The target was an RsaL-like HTH domain-containing protein from Betaproteobacteria.

Target sequence: MKLKIYTGAEVRELRRKLHLNQSEFWAPFQTTQSGGSRYESGREIPDPVQVLLNIAFGTDAKAAAIFDELRAFGNPKNKAKAAQGEAK

Starting nanobody (VHH) binder, numbered sequentially along the chain: EVQLLESGGGEVQPGGSLRLSCAASGFTIRFSPLSWYRQAPGKQREWVSIIMLGGYTKYAESVKGRFTISRDNAKNTLYLQMSSLRAEDTAVYYCARLVVDDDGDEDEPIIYWGQGTLVTVKP

Folding the sequences together gives this model.
């Protein structure tokens, strides 16, 4: 699957559309207000945060694909279960 | 397909209570921020409340202390518990979900709206 790479400007606009201050918006992403402020000002957003942003704001198909890949990686039983989906 | 379906609106006396529901289908609500908005006759649609991933909530000042947003992930449903209702709370209430769809020619955020449910607080 492919990830959208969010820029600081895009994330600032998302935050404003949700009527959230920086502390409120960034907390679910385990990011401090100061860390979030730096991302919105141009510091590169790390890949793990990009994954979370894609899950939180992306389409359902994208979010599901990310979730399923991570579950299969972390639990080999889920890998076998994932391989059985939609094949038939 | 993604759908949001509001219910629970009706007529109520001042000081009364109502519980609005927003049934989501086509996606799971546990990963997305979800909001309530309202639009009174002749006015612009205004933000009311949001619930974030992890359970953080925020309210417009005009409803703080009177309204409570919540969700039930097992039922895939968003709620707005309204109490101490006033005439100025009369509006069509909408649930909303923001999505960034990067499948196309622009990565612009899209807000999906439900059909709305009418709340009337009698004078």
């Amino acid at each position: 699957m492919k990830l959208k790479i969010y820029t600081g400007a895009e994330v600032r606009e998302l935050r404003r559309k949700l009527h959230l201050n920086q502390s409120e918006f960034w907390a679910p992403f385990q990011t401090t207000q100061s860390g979030g402020s730096r991302y919105e000002s141009g510091r590169e957003i790390p890949d793990p945060v990009q994954v979370l942003l894609n899950i939180a704001f992306g389409t359902d198909a994208k979010a599901a694909a990310i979730f399923d890949e991570l579950r299969a990686f972390g639990n080999p039983k889920n890998k076998a279960k994932a391989a059985q989906g939609e094949a038939k | 397909e993604v759908q949001l379906l509001e219910s629970g609106g009706g007529e109520v006396q001042p000081g009364g209570s109502l519980r609005l529901s927003c049934a989501a289908s086509g996606f799971t609500i546990r990963f997305s921020p979800l909001s309530w908005y309202r639009q009174a006759p002749g006015k612009q649609r205004e933000w009311v409340s949001i619930i974030m991933l992890g359970g953080y909530t925020k309210y417009a000042e005009s409803v703080k202390g009177r309204f409570t947003i919540s969700r039930d992930n097992a039922k895939n449903t968003l709620y707005l518990q309204m109490s101490s209702l006033r005439a100025e709370d009369t509006a069509v209430y909408y649930c909303a979900r923001l999505v960034v769809d990067d499948d196309g020619d622009e990565d612009e955020p899209i807000i999906y709206w439900g059909q709305g449910t009418l709340v009337t607080v009698k004078p």

All structures here were predicted, and every binding outcome was computed from their interfaces rather than measured.

## Round 1: position 102

With glutamate in place of Asp102, in the binder's CDR3, predicted affinity stayed level with that of the starting design. Both acids lay against the target's Lys4 and formed a salt bridge with its Lys62, so the pairing appeared to tolerate a longer side chain. Binder Leu53 also picked up a contact with target Ala56, to no evident benefit. The starting design remained the incumbent.

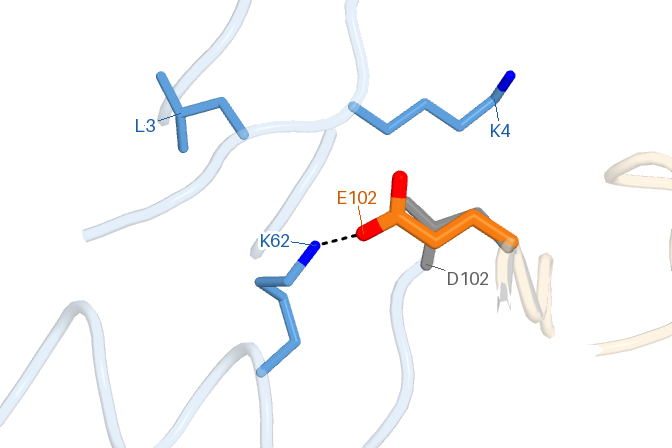
Glutamate (orange) in place of binder Asp102 (gray), with target Leu3, Lys4 and Lys62 in blue. Here and below, any dashes link polar atoms that lie close in one sampled model; the discussion ignores those that don't recur across predictions.

## Round 2: positions 31 and 98

Histidine in place of Phe31 in CDR1, together with glycine in place of Leu98 in CDR3, was predicted to diminish binding greatly. Phe31 had only grazed the target's Ala56 and Phe67, whereas Leu98 had rested on its helical residues Leu14, Lys17 and Leu18. The variant could not be placed reliably on the target. Glycine plausibly uncovered that largely nonpolar patch and loosened the loop, although neither replacement was tested alone. Both were dropped.

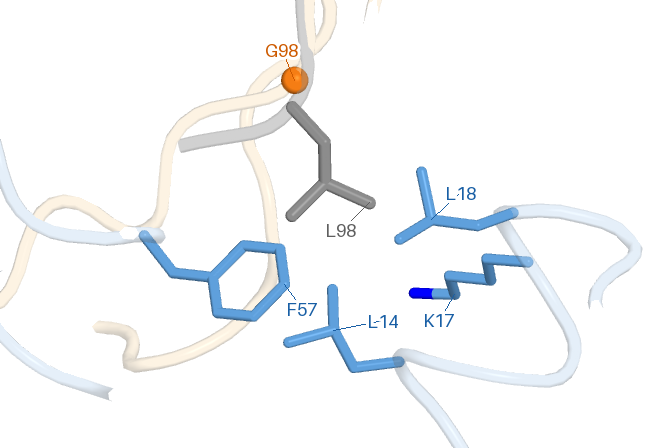
Glycine in place of binder Leu98, with target Leu14, Lys17, Leu18 and Phe57.

## Round 3: position 32

Lysine in place of Ser32, in CDR1, scored about the same as the incumbent. The serine had scarcely reached target Ala56, while the longer lysine donated a hydrogen bond to the backbone of target Ile55. The cost of immobilizing and desolvating a flexible, charged side chain may have cancelled that gain. Serine stayed.

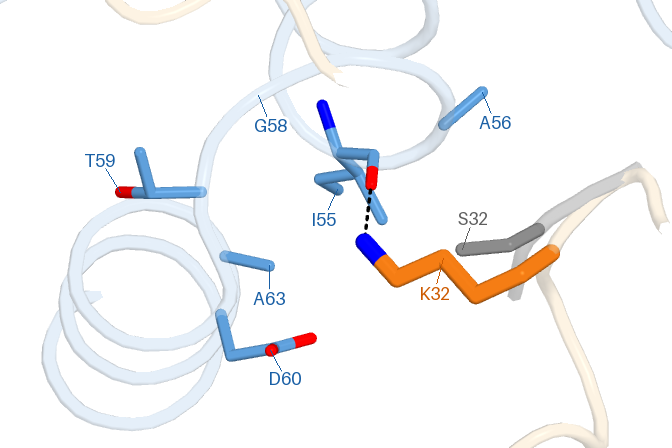
Lysine in place of binder Ser32, with target residues including Ile55, Ala56 and Asp60.

## Round 4: positions 97 and 100

Predicted affinity decreased sharply with asparagine in place of Arg97 and proline in place of Val100, both in CDR3. Arg97 had formed a salt bridge with target Asp60. Val100 had nestled among target Lys4, Tyr6, Leu14 and Phe57, with a backbone-to-backbone hydrogen bond to Phe57. No dependable complex emerged for the variant. Asparagine lacks arginine's charge, and proline restricts the backbone and has no amide hydrogen, so either could have contributed. The incumbent was retained.

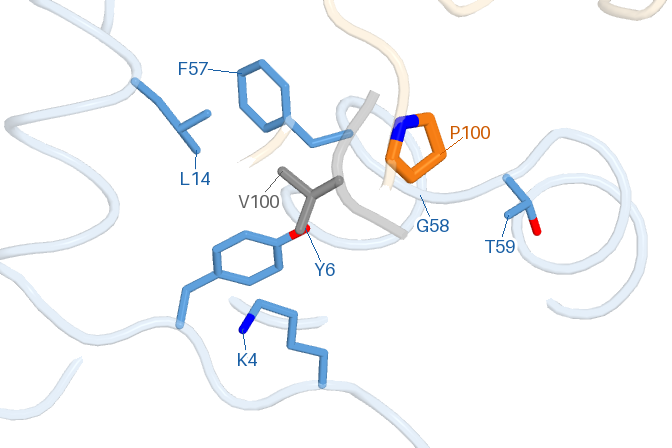
Proline in place of binder Val100, with target residues including Lys4, Tyr6, Leu14 and Phe57.

## Round 5: positions 99 and 100

Threonine in place of both Val99 and Val100 made the nanobody far less likely to bind, by the model. These CDR3 neighbors had touched target Thr59 and the target patch around Tyr6 and Phe57, respectively. Threonine has nearly the shape of valine but trades a methyl for a hydroxyl, and burying those hydroxyls without partners may have been costly. The variant's placement was too uncertain to check this or to separate the replacements, and neither was kept.

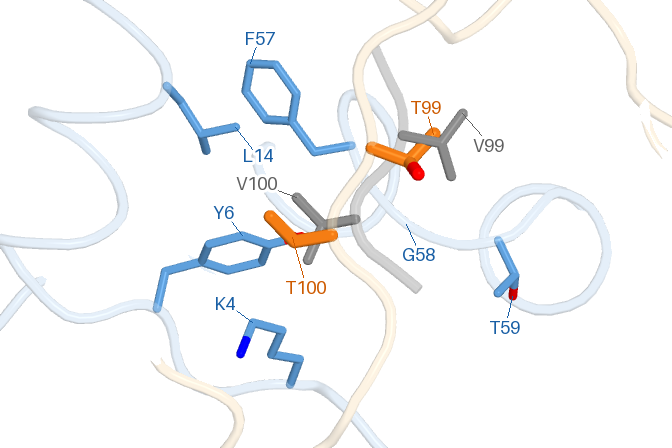
Threonines in place of binder Val99 and Val100, with target residues including Tyr6, Leu14, Phe57 and Thr59.

## Round 6: positions 32 and 109

A variant with alanine in place of Ser32 in CDR1 and threonine in place of Pro109 in CDR3 scored above the incumbent. Alanine, like serine, only brushed target Ala56. Pro109 had leaned on target Leu14 and Lys17, whereas threonine merely skimmed Lys17. Elsewhere, binder Leu53 met target Phe29, and binder Tyr56 met target Pro28. The contacts at the replaced positions did not explain the gain, which may have come from a small shift in how the binder sat. Both replacements were carried forward, their separate contributions unknown.

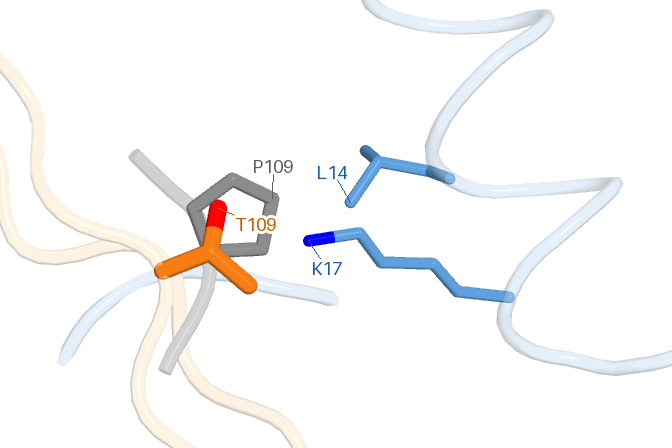
Threonine in place of binder Pro109, with target Leu14 and Lys17.

## Round 7: position 107

Serine in place of Asp107, in CDR3, was predicted to boost binding. The aspartate had formed a salt bridge with target Lys4 but also sat near the negative charge of target Glu10. Serine stayed against Lys4 and hydrogen-bonded to it, suggesting that relief from repulsion outweighed the lost ion pair. Binder Tyr37 gained a hydrogen bond to the backbone of target Lys17, while binder Pro33, Leu53 and Tyr56 lost contacts with target Phe57, Phe29 and Pro28, respectively. This variant became the incumbent.

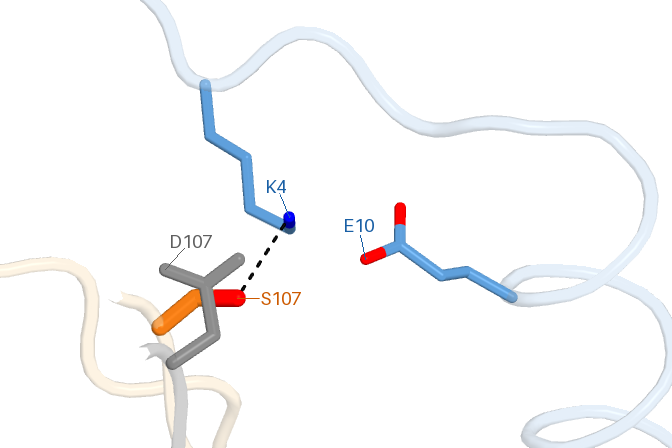
Serine in place of binder Asp107, with target Lys4 and Glu10.

## Round 8: position 109

With tyrosine in place of Thr109, in CDR3, predicted affinity decreased. Threonine had made only glancing contact with target Leu14 and Lys17. Tyrosine lay along both, reached target Glu13 and hydrogen-bonded to the backbone of target Glu10. However, binder Leu98 lost its contact with target Leu18, so the bulky ring may have crowded a more useful neighbor on the same stretch of the target. Threonine was retained.

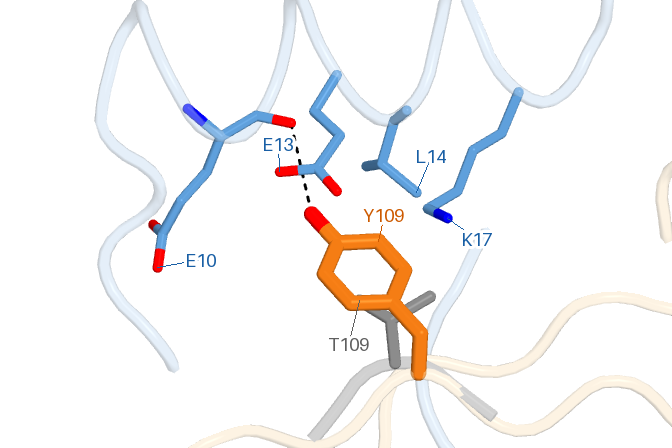
Tyrosine in place of binder Thr109, with target Glu10, Glu13, Leu14 and Lys17.

## Round 9: positions 100 and 107

Leucine in place of Val100, combined with asparagine in place of Ser107, scored far below the incumbent. Both original CDR3 residues had touched target Lys4, and Val100 had also bonded through its backbone to target Phe57. The model found no trustworthy arrangement for the variant. The larger side chains may have fitted this corner poorly, but the loss could not be assigned to either one. The pair was discarded.

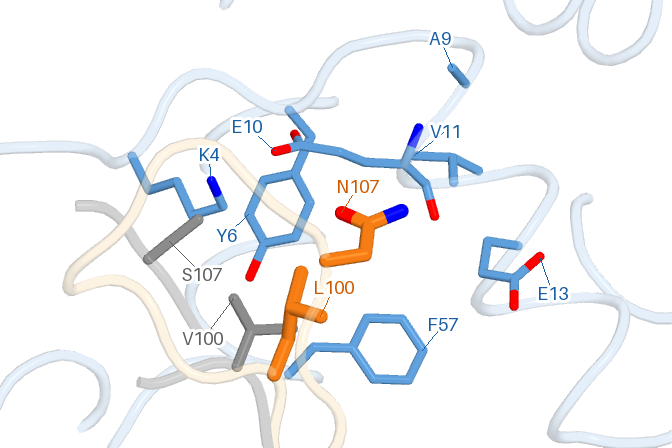
Leucine in place of binder Val100 and asparagine in place of binder Ser107, with target residues including Lys4, Tyr6, Glu10 and Phe57.

## Round 10: position 102

By the model, isoleucine in place of Asp102 left the nanobody less likely to bind. This CDR3 position still touched target Lys4, but its salt bridge with target Lys62 was gone. Since glutamate had preserved both the bridge and the predicted affinity in round 1, negative charge seemed to be what mattered beside these lysines. Aspartate stayed.

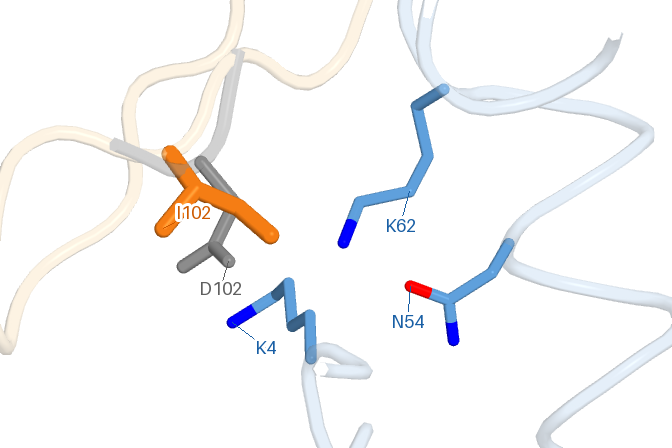
Isoleucine in place of binder Asp102, with target Lys4, Asn54 and Lys62.

## Round 11: position 58

Predicted affinity increased greatly with tyrosine in place of Lys58, in CDR2. The lysine had formed a salt bridge with target Glu24 and a hydrogen bond to the backbone of target His19. Tyrosine instead lay against target Leu20 and Glu24 and hydrogen-bonded to the Glu24 backbone. A rigid ring that covered nonpolar surface and anchored its hydroxyl probably suited this site better than a flexible cation.

Elsewhere, the backbone of binder Thr28 gained a hydrogen bond to target Asp60, and binder Phe31 and Pro33 settled against target Ile55 and Ala56, respectively. Binder Tyr37 lost its bond to target Lys17, and binder Arg97 its salt bridge with Asp60. The variant became the incumbent.

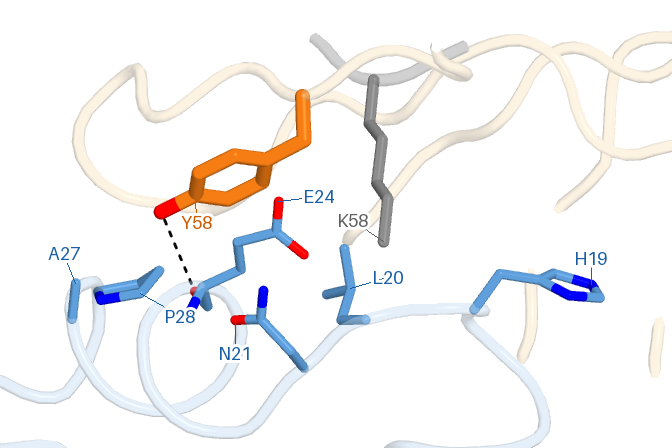
Tyrosine in place of binder Lys58, with target residues including His19, Leu20 and Glu24.

## Round 12: position 53

Phenylalanine in place of Leu53, in CDR2, left predicted binding essentially unchanged. Both side chains rested on the target's loop residues Pro28 and Phe29, and the ring also reached its Ala56. Leucine apparently covered the useful nonpolar surface already, and it remained in the incumbent.

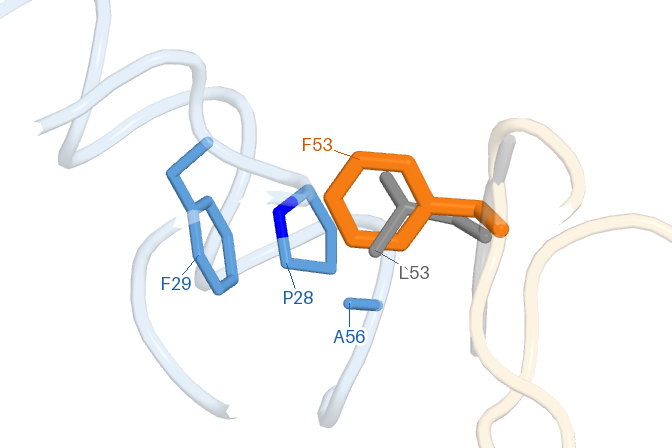
Phenylalanine in place of binder Leu53, with target Pro28, Phe29 and Ala56.

## Round 13: position 56

Valine in place of Tyr56, also in CDR2, was predicted to diminish binding. Tyrosine had spanned target Ala27 and Pro28 and hydrogen-bonded to target Gln30. Valine kept only the Pro28 contact, so its shorter reach and missing hydroxyl were likely causes. The replacement was not kept.

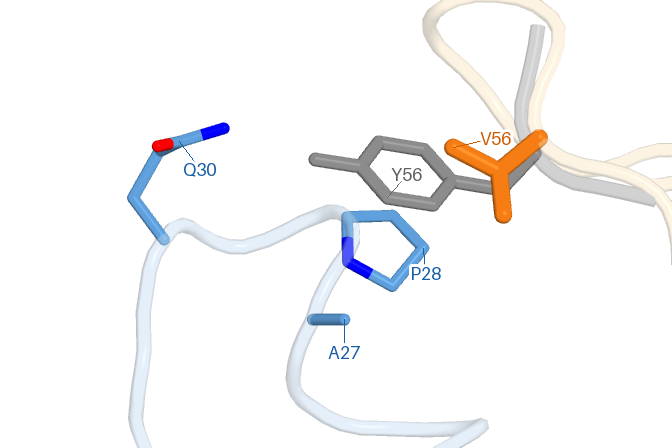
Valine in place of binder Tyr56, with target Ala27, Pro28 and Gln30.

## Round 14: position 52

With serine in place of Met52, in CDR2, the design scored far below the incumbent. Methionine had stretched across target Leu20 and Pro28, whereas the small, polar serine hardly reached Pro28 and probably left a nonpolar gap. Binder Leu53 also parted from target Phe29, and binder Tyr37 lost a hydrogen bond to target His19. Binder Arg97 exchanged a bond to the backbone of target Gly58 for its earlier salt bridge with target Asp60. Methionine stayed.

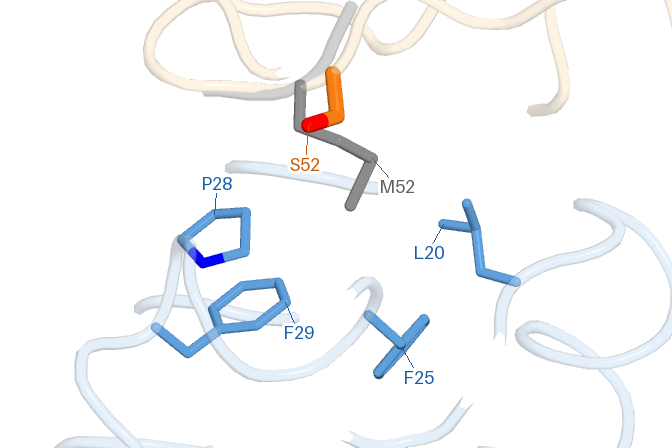
Serine in place of binder Met52, with target Leu20, Phe25, Pro28 and Phe29.

## Round 15: position 100

Glutamate in place of Val100, in CDR3, left the nanobody about as likely to bind, by the model. It kept the contacts with target Tyr6, Leu14 and Phe57, including the backbone hydrogen bond, but lost target Lys4. Binder Leu98 also slipped off Phe57. Glutamate's methylene groups may have stood in for valine, which cautioned against blaming size or polarity at this position alone for the earlier paired losses. The incumbent kept valine.

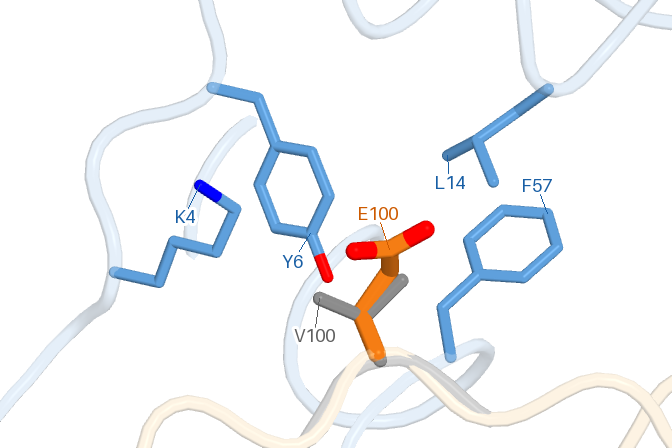
Glutamate in place of binder Val100, with target Lys4, Tyr6, Leu14 and Phe57.

## Round 16: position 52

Predicted affinity decreased steeply with valine in place of Met52. The CDR2 side chain still touched target Pro28 but fell short of target Leu20. Binder Thr28 lost its bond to target Asp60 and binder Pro33 left target Ala56, although binder Arg97 regained its salt bridge with Asp60. Taken with the serine result, this suggested that the position needed reach and that nonpolar character alone was insufficient. The incumbent stood.

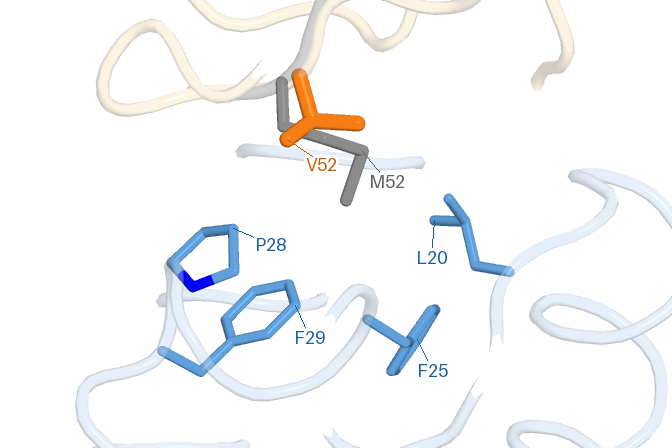
Valine in place of binder Met52, with target Leu20, Phe25, Pro28 and Phe29.

## Round 17: positions 33 and 58

Phenylalanine in place of Pro33 in CDR1, with alanine in place of Tyr58 in CDR2, scored below the incumbent. Phenylalanine kept proline's contacts with target Ala56 and Phe57 and added target Leu18, Pro28 and Phe29. Alanine still touched target Glu24 but lost the hydrogen bond and the contact with target Leu20. Binder Thr28 lost its bond to target Asp60, binder Leu98 left Phe57, and binder Arg97 switched from target Gly58 to Asp60. Removing the tyrosine may have outweighed any benefit from the new ring, but the two effects were not isolated. Neither replacement was kept.

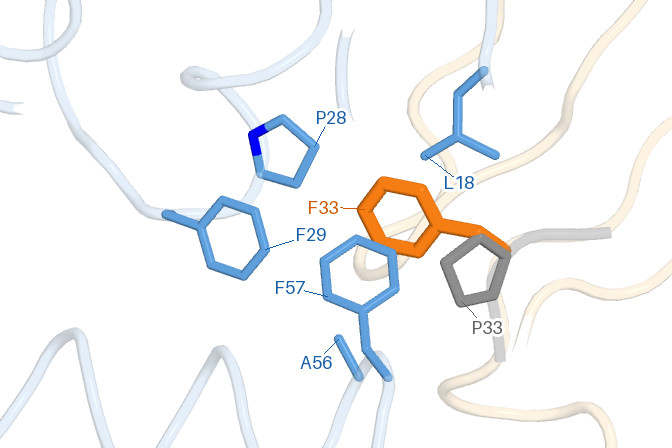
Phenylalanine in place of binder Pro33, with target Leu18, Pro28, Phe29, Ala56 and Phe57.

## Round 18: position 58

Leucine in place of Tyr58, in CDR2, was predicted to diminish binding severely. Like alanine, it touched target Glu24 without bonding to its backbone or reaching target Leu20. Binder Ile50 also lost Leu20 and binder Tyr37 lost its bond to target His19, while binder Phe31 gained a contact with target Phe67. Nonpolar bulk alone seemed unable to supply tyrosine's combination of length, flat surface and polar tip. Tyrosine was retained.

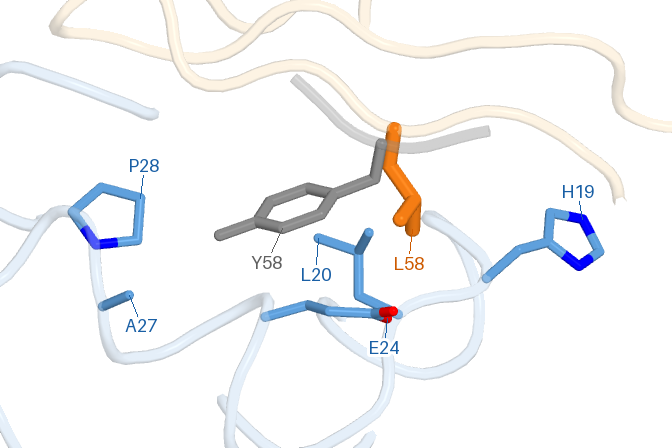
Leucine in place of binder Tyr58, with target residues including His19, Leu20 and Glu24.

## What the predictions favored

The best design overall was the incumbent from round 11, which scored far above the start. It carried alanine in place of Ser32, tyrosine in place of Lys58, serine in place of Asp107 and threonine in place of Pro109.

Final sequence: EVQLLESGGGEVQPGGSLRLSCAASGFTIRFAPLSWYRQAPGKQREWVSIIMLGGYTYYAESVKGRFTISRDNAKNTLYLQMSSLRAEDTAVYYCARLVVDDDGDESETIIYWGQGTLVTVKP

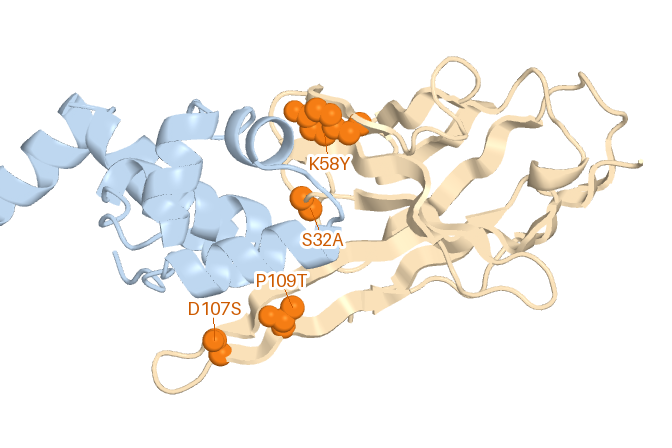
The whole final complex, with the target in pale blue, the binder in pale orange and the side chains that differ from the start as orange spheres.

Against the target surface from Leu20 to Gln30, the predictions favored long nonpolar and aromatic side chains in CDR2. Binder Met52 spanned target Leu20 and Pro28, while binder Tyr56 and Tyr58 each combined ring packing with a hydrogen bond. Binder position 53 accepted leucine or phenylalanine, and framework Tyr37 and Trp47 lay against target His19.

In CDR3, the favored design set Leu98 against target Leu14, Lys17 and Leu18, and bonded the backbone of position 100, where valine or glutamate served, to target Phe57. The predictions also favored an acid at binder position 102 for target Lys62, and a neutral serine at binder position 107 near target Glu10.

They disfavored shorter side chains at binder positions 52, 56 and 58, loss of the charge at 102, a bulky ring at 109, and every paired replacement that altered the stretch from 97 to 100. Added contacts alone did not reliably increase predicted affinity, particularly when established ones were lost in exchange.